A nanobody on the helical surface of a helix-turn-helix protein

The nanobody covered a largely helical patch on its target, a helix-turn-helix DNA binding domain protein. Methionines, a phenylalanine and tyrosines gave this surface its hydrophobic character, while lysine, glutamate and arginine supplied charge. All structures and outcomes here were predicted by computation, and none was checked by experiment.

Target sequence: MPVRRSPWMNERAQLLVQYLAERHALVMTEEMARVHISGKLDMTAEFMGIGRQSAKMYINDDYVRRMADSFAGAVRDLQARSPRRGLRAVPDDD

Starting nanobody: QVQLVESGGGLVQAGGSLRLSCAASGFPIRVLMMGWYRQAPGKQRELVAAIDIDGITIYADFVEGRFTISRGNAKNTVYLQMNSLSVEDTAVYYCATLAKLPGGPTSVYWGQGTQVTVSS

Here is the predicted structure of the unmutated complex.
Amino acid sequence: MPVRRSPWMNERAQLLVQYLAERHALVMTEEMARVHISGKLDMTAEFMGIGRQSAKMYINDDYVRRMADSFAGAVRDLQARSPRRGLRAVPDDD
Amino acid sequence: QVQLVESGGGLVQAGGSLRLSCAASGFPIRVLMMGWYRQAPGKQRELVAAIDIDGITIYADFVEGRFTISRGNAKNTVYLQMNSLSVEDTAVYYCATLAKLPGGPTSVYWGQGTQVTVSS
Repeated sequence: MPVRRSPWMNERAQLLVQYLAERHALVMTEEMARVHISGKLDMTAEFMGIGRQSAKMYINDDYVRRMADSFAGAVRDLQARSPRRGLRAVPDDD
Repeated sequence: QVQLVESGGGLVQAGGSLRLSCAASGFPIRVLMMGWYRQAPGKQRELVAAIDIDGITIYADFVEGRFTISRGNAKNTVYLQMNSLSVEDTAVYYCATLAKLPGGPTSVYWGQGTQVTVSS
């Protein structure tokens, strides 16, 4: 199989995008999702002193769902600090 | 310049509980991840639990739901609540922090360790 693609990354990125949309009504691009997941992978690998490939087992589906929940919480906190006409992640019709 | 202060270890009977604490301090630091490792005599140091800047947790398989890692509200503080302890949990527990100092690289910092001893 070609090694130029990362099914592992694609699956996690798609899950993050899907979960944000379905559970939190928030939009994130797959490219941004890949950036976030890559950051968590690098951080975990560095903390544990292991390779990125070995760290993948810690960035599982449950972890990704928790990433989505954390992102949504951060958006809510930002809106609370600007209570009226506060920032929204995406200017969708609300 | 990063200092880790661990506390909460001690002697406890099997089936009992302990709560470990670790506070990271120093100049303005950006803590990316904190966690606990343990080392029993003659064994290698092993991950117990970790929590990242976003509050997402990782647990070693042997924890089996008995331990909970959490962050404190003040400072860069992490707790490990350990329940249903057994003799196999006897070890020195080390706090670890992945952090970035201003203008510096990201590095892992270690505490001096706190002894947990579980008696039967």

Numbering ran sequentially along each chain, without an antibody scheme. The binder's CDR1, CDR3 and nearby framework lay over target Met43, Glu46, Phe47 and Met48, while CDR2 also reached Lys40, Tyr63 and Arg66. Each mutant was made from, and compared with, the best design so far, called the incumbent.

Proline in place of Met33, in the binder's CDR1, sent computed binding sharply down. The methionine had rested against target Met43 and Phe47, and the mutant had no reliable docking position. Proline probably both shortened the hydrophobic reach and strained the backbone.

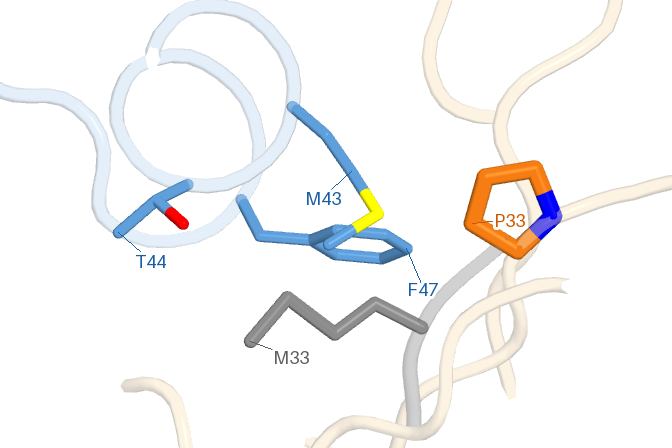
Proline (orange) in place of Met33 (gray), with target Met43, Thr44 and Phe47 (blue). Dashes in these pictures mark polar contacts in a single prediction; the text goes by what most predictions agree on, which may be fewer bonds.

Leucine in place of Gly35 (CDR1), glutamine in place of Thr57 (CDR2) and phenylalanine in place of Leu98 (CDR3) were together strongly disfavored by the calculation. On the target, the glycine had grazed Phe47, the threonine had hydrogen-bonded to Arg66, and the leucine had covered Met43, Glu46 and Phe47. No dependable complex emerged, and no single edit could be blamed.

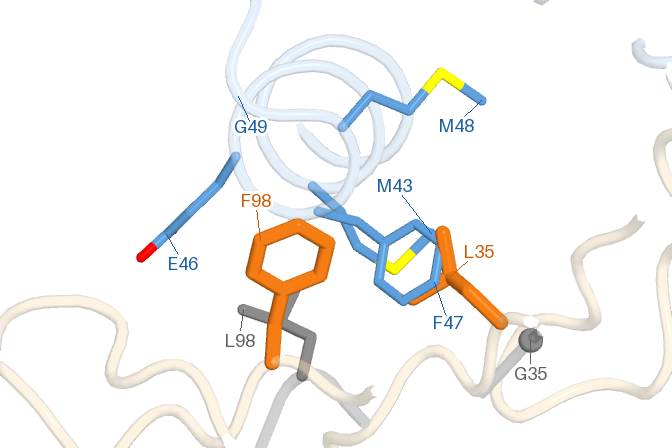
Phenylalanine in place of Leu98 and leucine in place of Gly35, overlaid on the earlier pose near target Met43, Glu46 and Phe47.

Leucine in place of Ala50, in CDR2, was predicted to impair binding. The alanine had touched target Phe47, whereas the mutant could not be placed with confidence. There may have been little room for more than a methyl group.

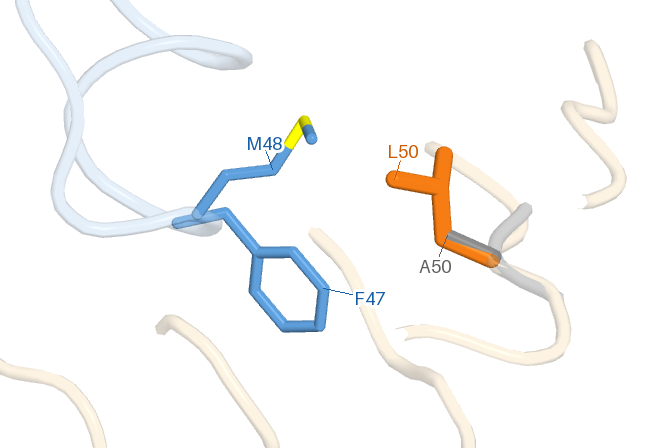
Leucine in place of Ala50, with target Phe47 and Met48.

With tyrosine in place of Gly35, the modelled interaction got much weaker. Glycine had only brushed target Phe47, and the mutant's position was uncertain. A bulky ring where there had been no side chain probably crowded that phenylalanine.

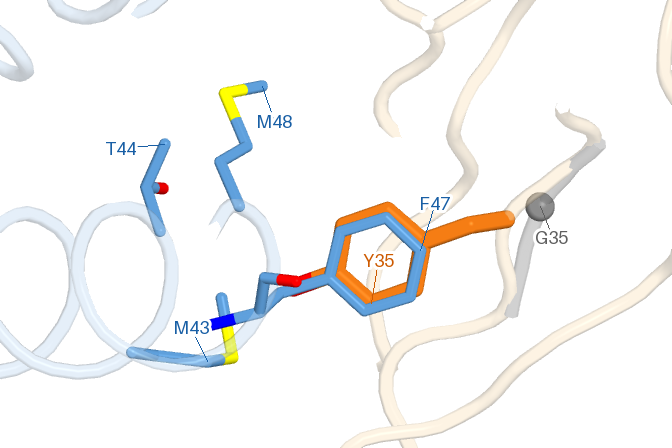
Tyrosine in place of Gly35, overlaid on the earlier pose near target Met43, Thr44, Phe47 and Met48.

Glutamate in place of Gly35, valine in place of Ile53 and leucine in place of Ile58 lowered computed binding greatly. In CDR2, Ile53 had lacked a steady contact, but Ile58 had nestled among target Met48, Tyr58 and Tyr63. The mutant gave no trustworthy pose. Burying a charge near target Phe47 was one possible cause, though the edits were not separated.

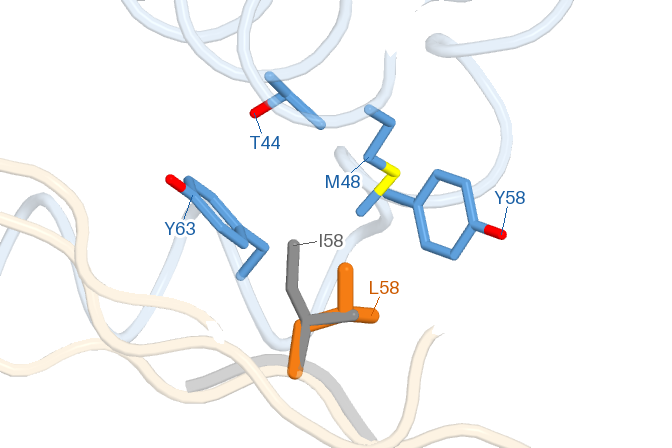
Leucine in place of Ile58, overlaid on the earlier pose near target Met48, Tyr58 and Tyr63.

Tyrosine in place of Ala50 was inferior by the score. It kept alanine's contact with target Phe47, reached Tyr63 and hydrogen-bonded to Thr44, but binder Leu47 and Ile58 both lost target Met48. As with leucine here, extra bulk seemed to disturb the surrounding fit.

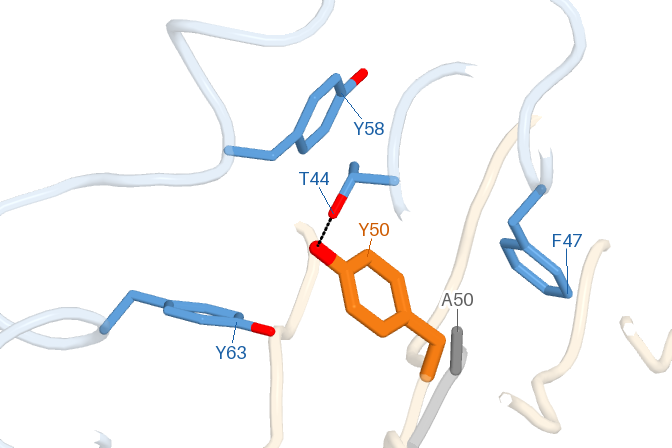
Tyrosine in place of Ala50, with target Thr44, Phe47, Tyr58 and Tyr63.

With arginine in place of Thr106, in CDR3, computed binding went up. Threonine had simply leaned on target Glu46, whereas arginine formed a salt bridge with it. Pairing opposite charges probably explained the gain, and this mutant became the incumbent.

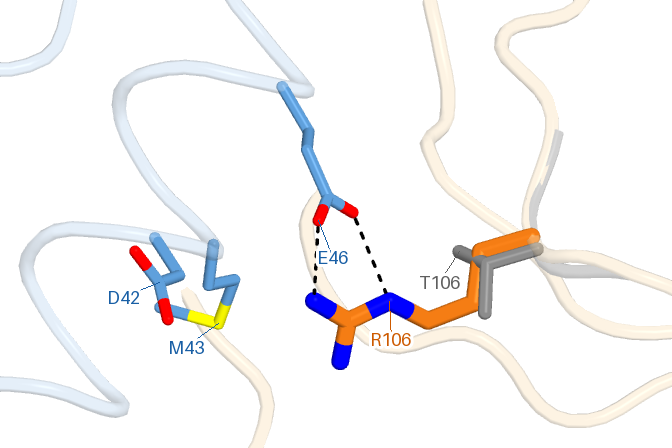
Arginine in place of Thr106, with target Asp42, Met43 and Glu46.

Proline in place of Ile58 was predicted to impair binding severely. Isoleucine's packing against target Met48, Tyr58 and Tyr63 gave way to an uncertain pose. Proline, which lacks a backbone amide hydrogen, may have distorted the strand as well as filling the space poorly.

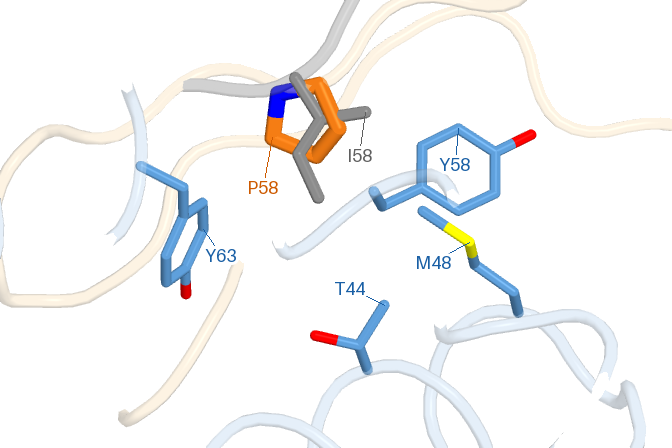
Proline in place of Ile58, with target Met48, Tyr58 and Tyr63.

The calculation heavily disfavored tyrosine in place of Thr97, in CDR3. Threonine had scarcely met target Phe47, so lost contact did not explain the result, and the mutant had no reliable pose. The ring may have displaced the binder's neighbouring Ala96 and Leu98.

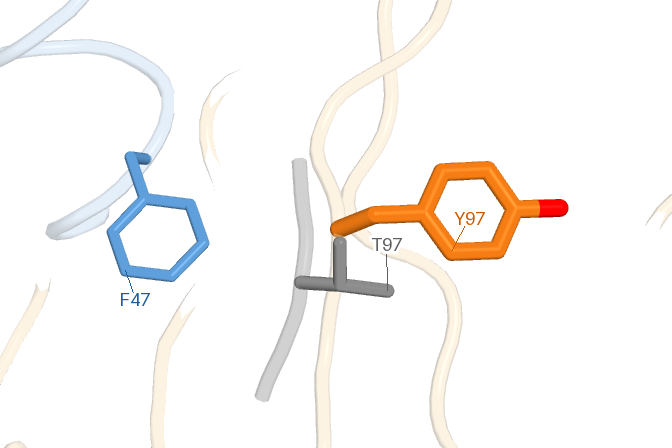
Tyrosine in place of Thr97, with target Phe47.

Aspartate in place of Thr57 made the modelled interaction weaker. Where threonine had hydrogen-bonded to target Arg66, aspartate made a salt bridge and a backbone hydrogen bond with it. These contacts did not account for the decline, although stripping water from a carboxylate can cost more than an ion pair returns.

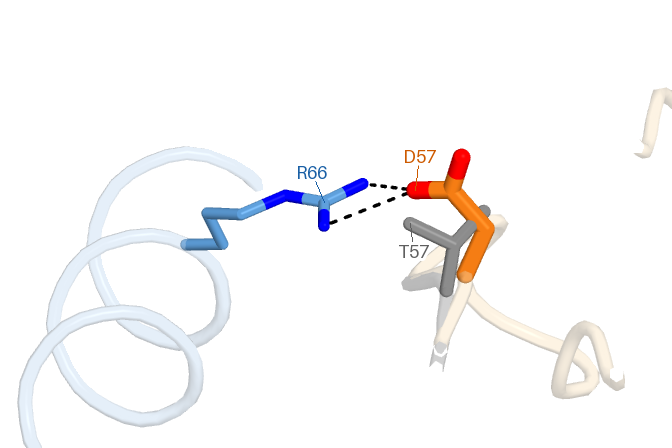
Aspartate in place of Thr57, with target Arg66.

With asparagine in place of Asp54, in CDR2, computed binding fell steeply. The aspartate had formed a salt bridge with target Lys40, and the mutant found no convincing placement. Because asparagine is similar in size but neutral, the result pointed to the charge itself.

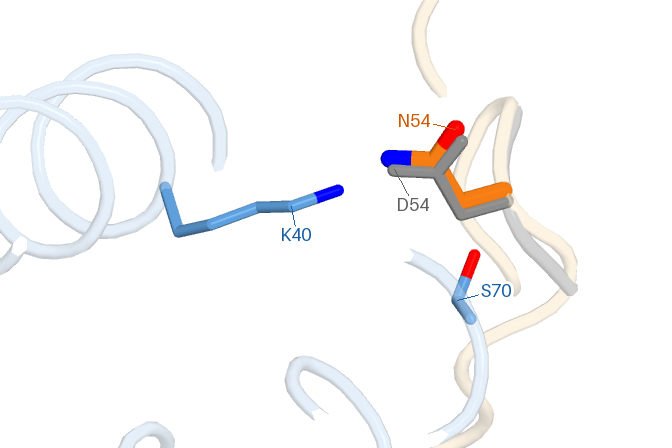
Asparagine in place of Asp54, overlaid on the earlier pose near target Lys40 and Ser70.

A mutant with alanine in place of Gly35, proline in place of Asp54 and valine in place of Ile58 was far inferior by the score. Its pose was unresolved. It had lost a charged partner for target Lys40, added bulk near Phe47 and shortened the side chain facing Met48, Tyr58 and Tyr63, any of which could have contributed.

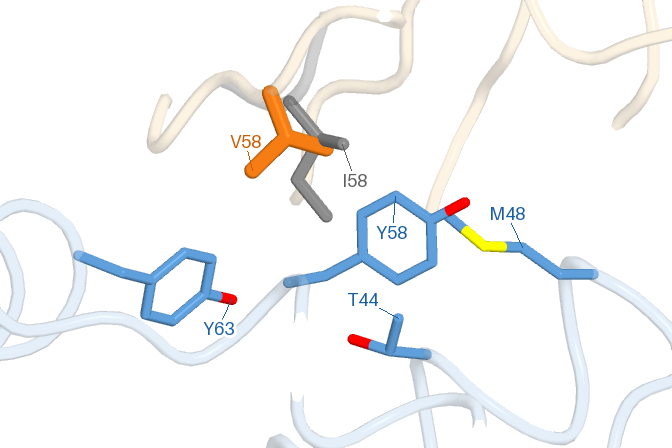
Valine in place of Ile58, overlaid on the earlier pose near target Met48, Tyr58 and Tyr63.

Lysine in place of Ala96, in CDR3, was predicted to improve binding. Like alanine, it lay against target Phe47, but it also hydrogen-bonded to that residue's backbone. Its long aliphatic stem and polar tip apparently outweighed the loss of binder Val108's contact with Phe47. Lys96 joined Arg106 in the incumbent.

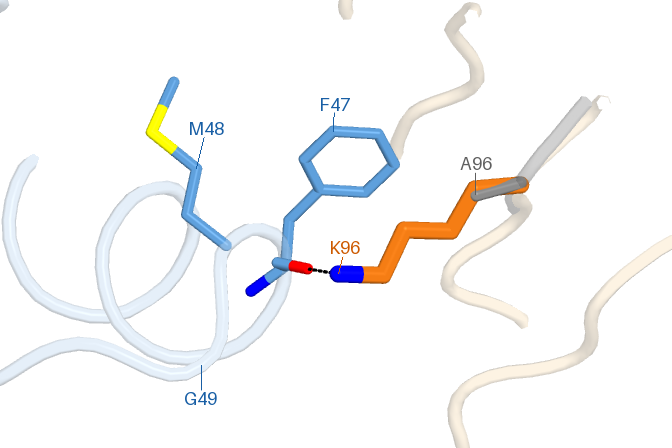
Lysine in place of Ala96, with target Phe47, Met48 and Gly49.

Leucine in place of Asp54, tryptophan in place of Ile58 and asparagine in place of Leu98 left the modelled interaction far weaker. No credible complex was obtained. The edits removed a salt bridge to target Lys40, enlarged the side chain beside Met48 and made a hydrophobic partner of Phe47 polar, so their effects could not be disentangled.

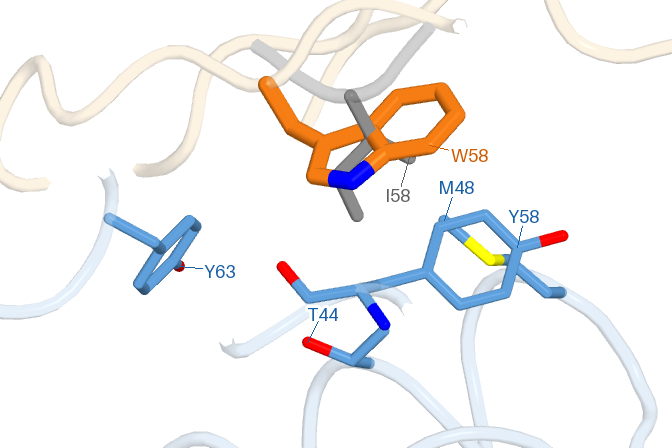
Tryptophan in place of Ile58, with target Met48, Tyr58 and Tyr63.

Aspartate in place of Gly55, in CDR2, left computed binding about level. In the incumbent, the glycine's backbone had hydrogen-bonded to target Arg66, while aspartate made no lasting contact. That bond therefore seemed dispensable, but the edit was not kept.

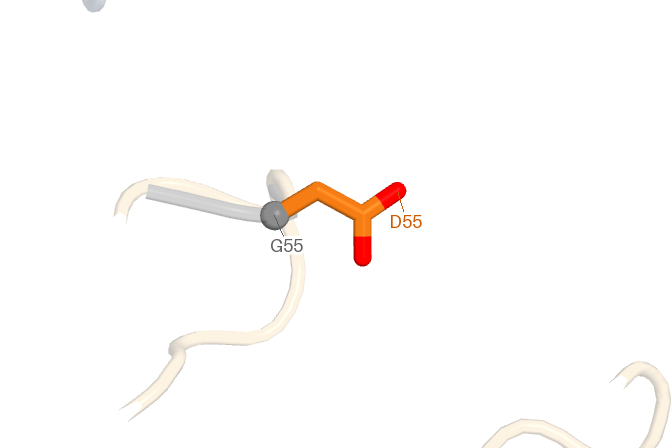
Aspartate in place of Gly55, with no target residue near enough to draw.

Glycine in place of Pro28 (CDR1), with serine in place of Ile53 and leucine in place of Ile56 (both CDR2), was favored by the calculation. Positions 28 and 53 had no steady target contact before or after. Leu56 retained target Tyr63, Arg66 and Met67 and added Lys40. Backbone hydrogen bonds appeared from binder Asp54 to target Ser70 and from binder Thr57 to target Arg66, while binder Asp52 lost its bond to target Tyr63. CDR2 may have settled differently, though no one edit could be credited. All three entered the incumbent.

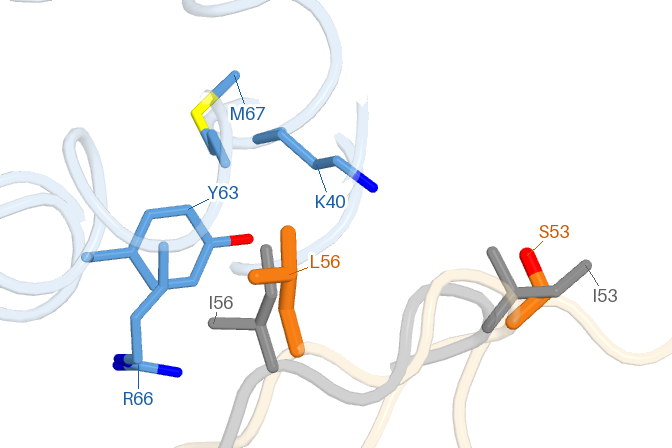
Leucine in place of Ile56 and serine in place of Ile53, with target Lys40, Tyr63, Arg66 and Met67.

With leucine in place of Asp52, in CDR2, computed binding went down. Leucine still touched target Lys40 and Met43 but could not reproduce the salt bridge to the lysine. New packing of binder Met33 against target Thr44, and of binder Arg106 against target Glu46, apparently did not compensate.

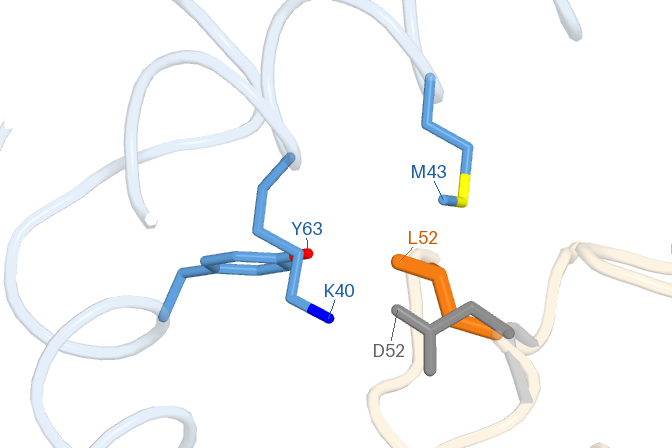
Leucine in place of Asp52, with target Lys40, Met43 and Tyr63.

The best design overall carried Gly28, Ser53, Leu56, Lys96 and Arg106. It was far superior to the start by the score, and its interface was predicted with confidence.

Final nanobody: QVQLVESGGGLVQAGGSLRLSCAASGFGIRVLMMGWYRQAPGKQRELVAAIDSDGLTIYADFVEGRFTISRGNAKNTVYLQMNSLSVEDTAVYYCKTLAKLPGGPRSVYWGQGTQVTVSS

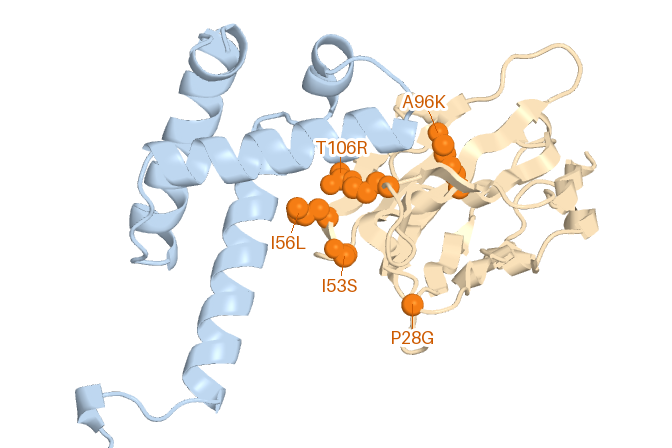
The final complex, with the target pale blue, the binder pale orange and side chains that differ from the start as orange spheres.

The predictions favored hydrophobic packing supported by matched charges. Binder Met33, Tyr37, a small Ala50 and Leu98 surrounded target Phe47, with Lys96 also reaching its backbone. The aliphatic Leu47, Leu56 and Ile58 of the binder covered target Met48, Tyr58, Tyr63 and Met67. Target Lys40 was best met by aspartates at binder positions 52 and 54, Glu46 by arginine at 106, and Arg66 by threonine rather than aspartate at 57. The calculation argued against bulky side chains at binder positions 35, 50 and 97, proline at 33 or 58, and loss of either negative charge facing target Lys40.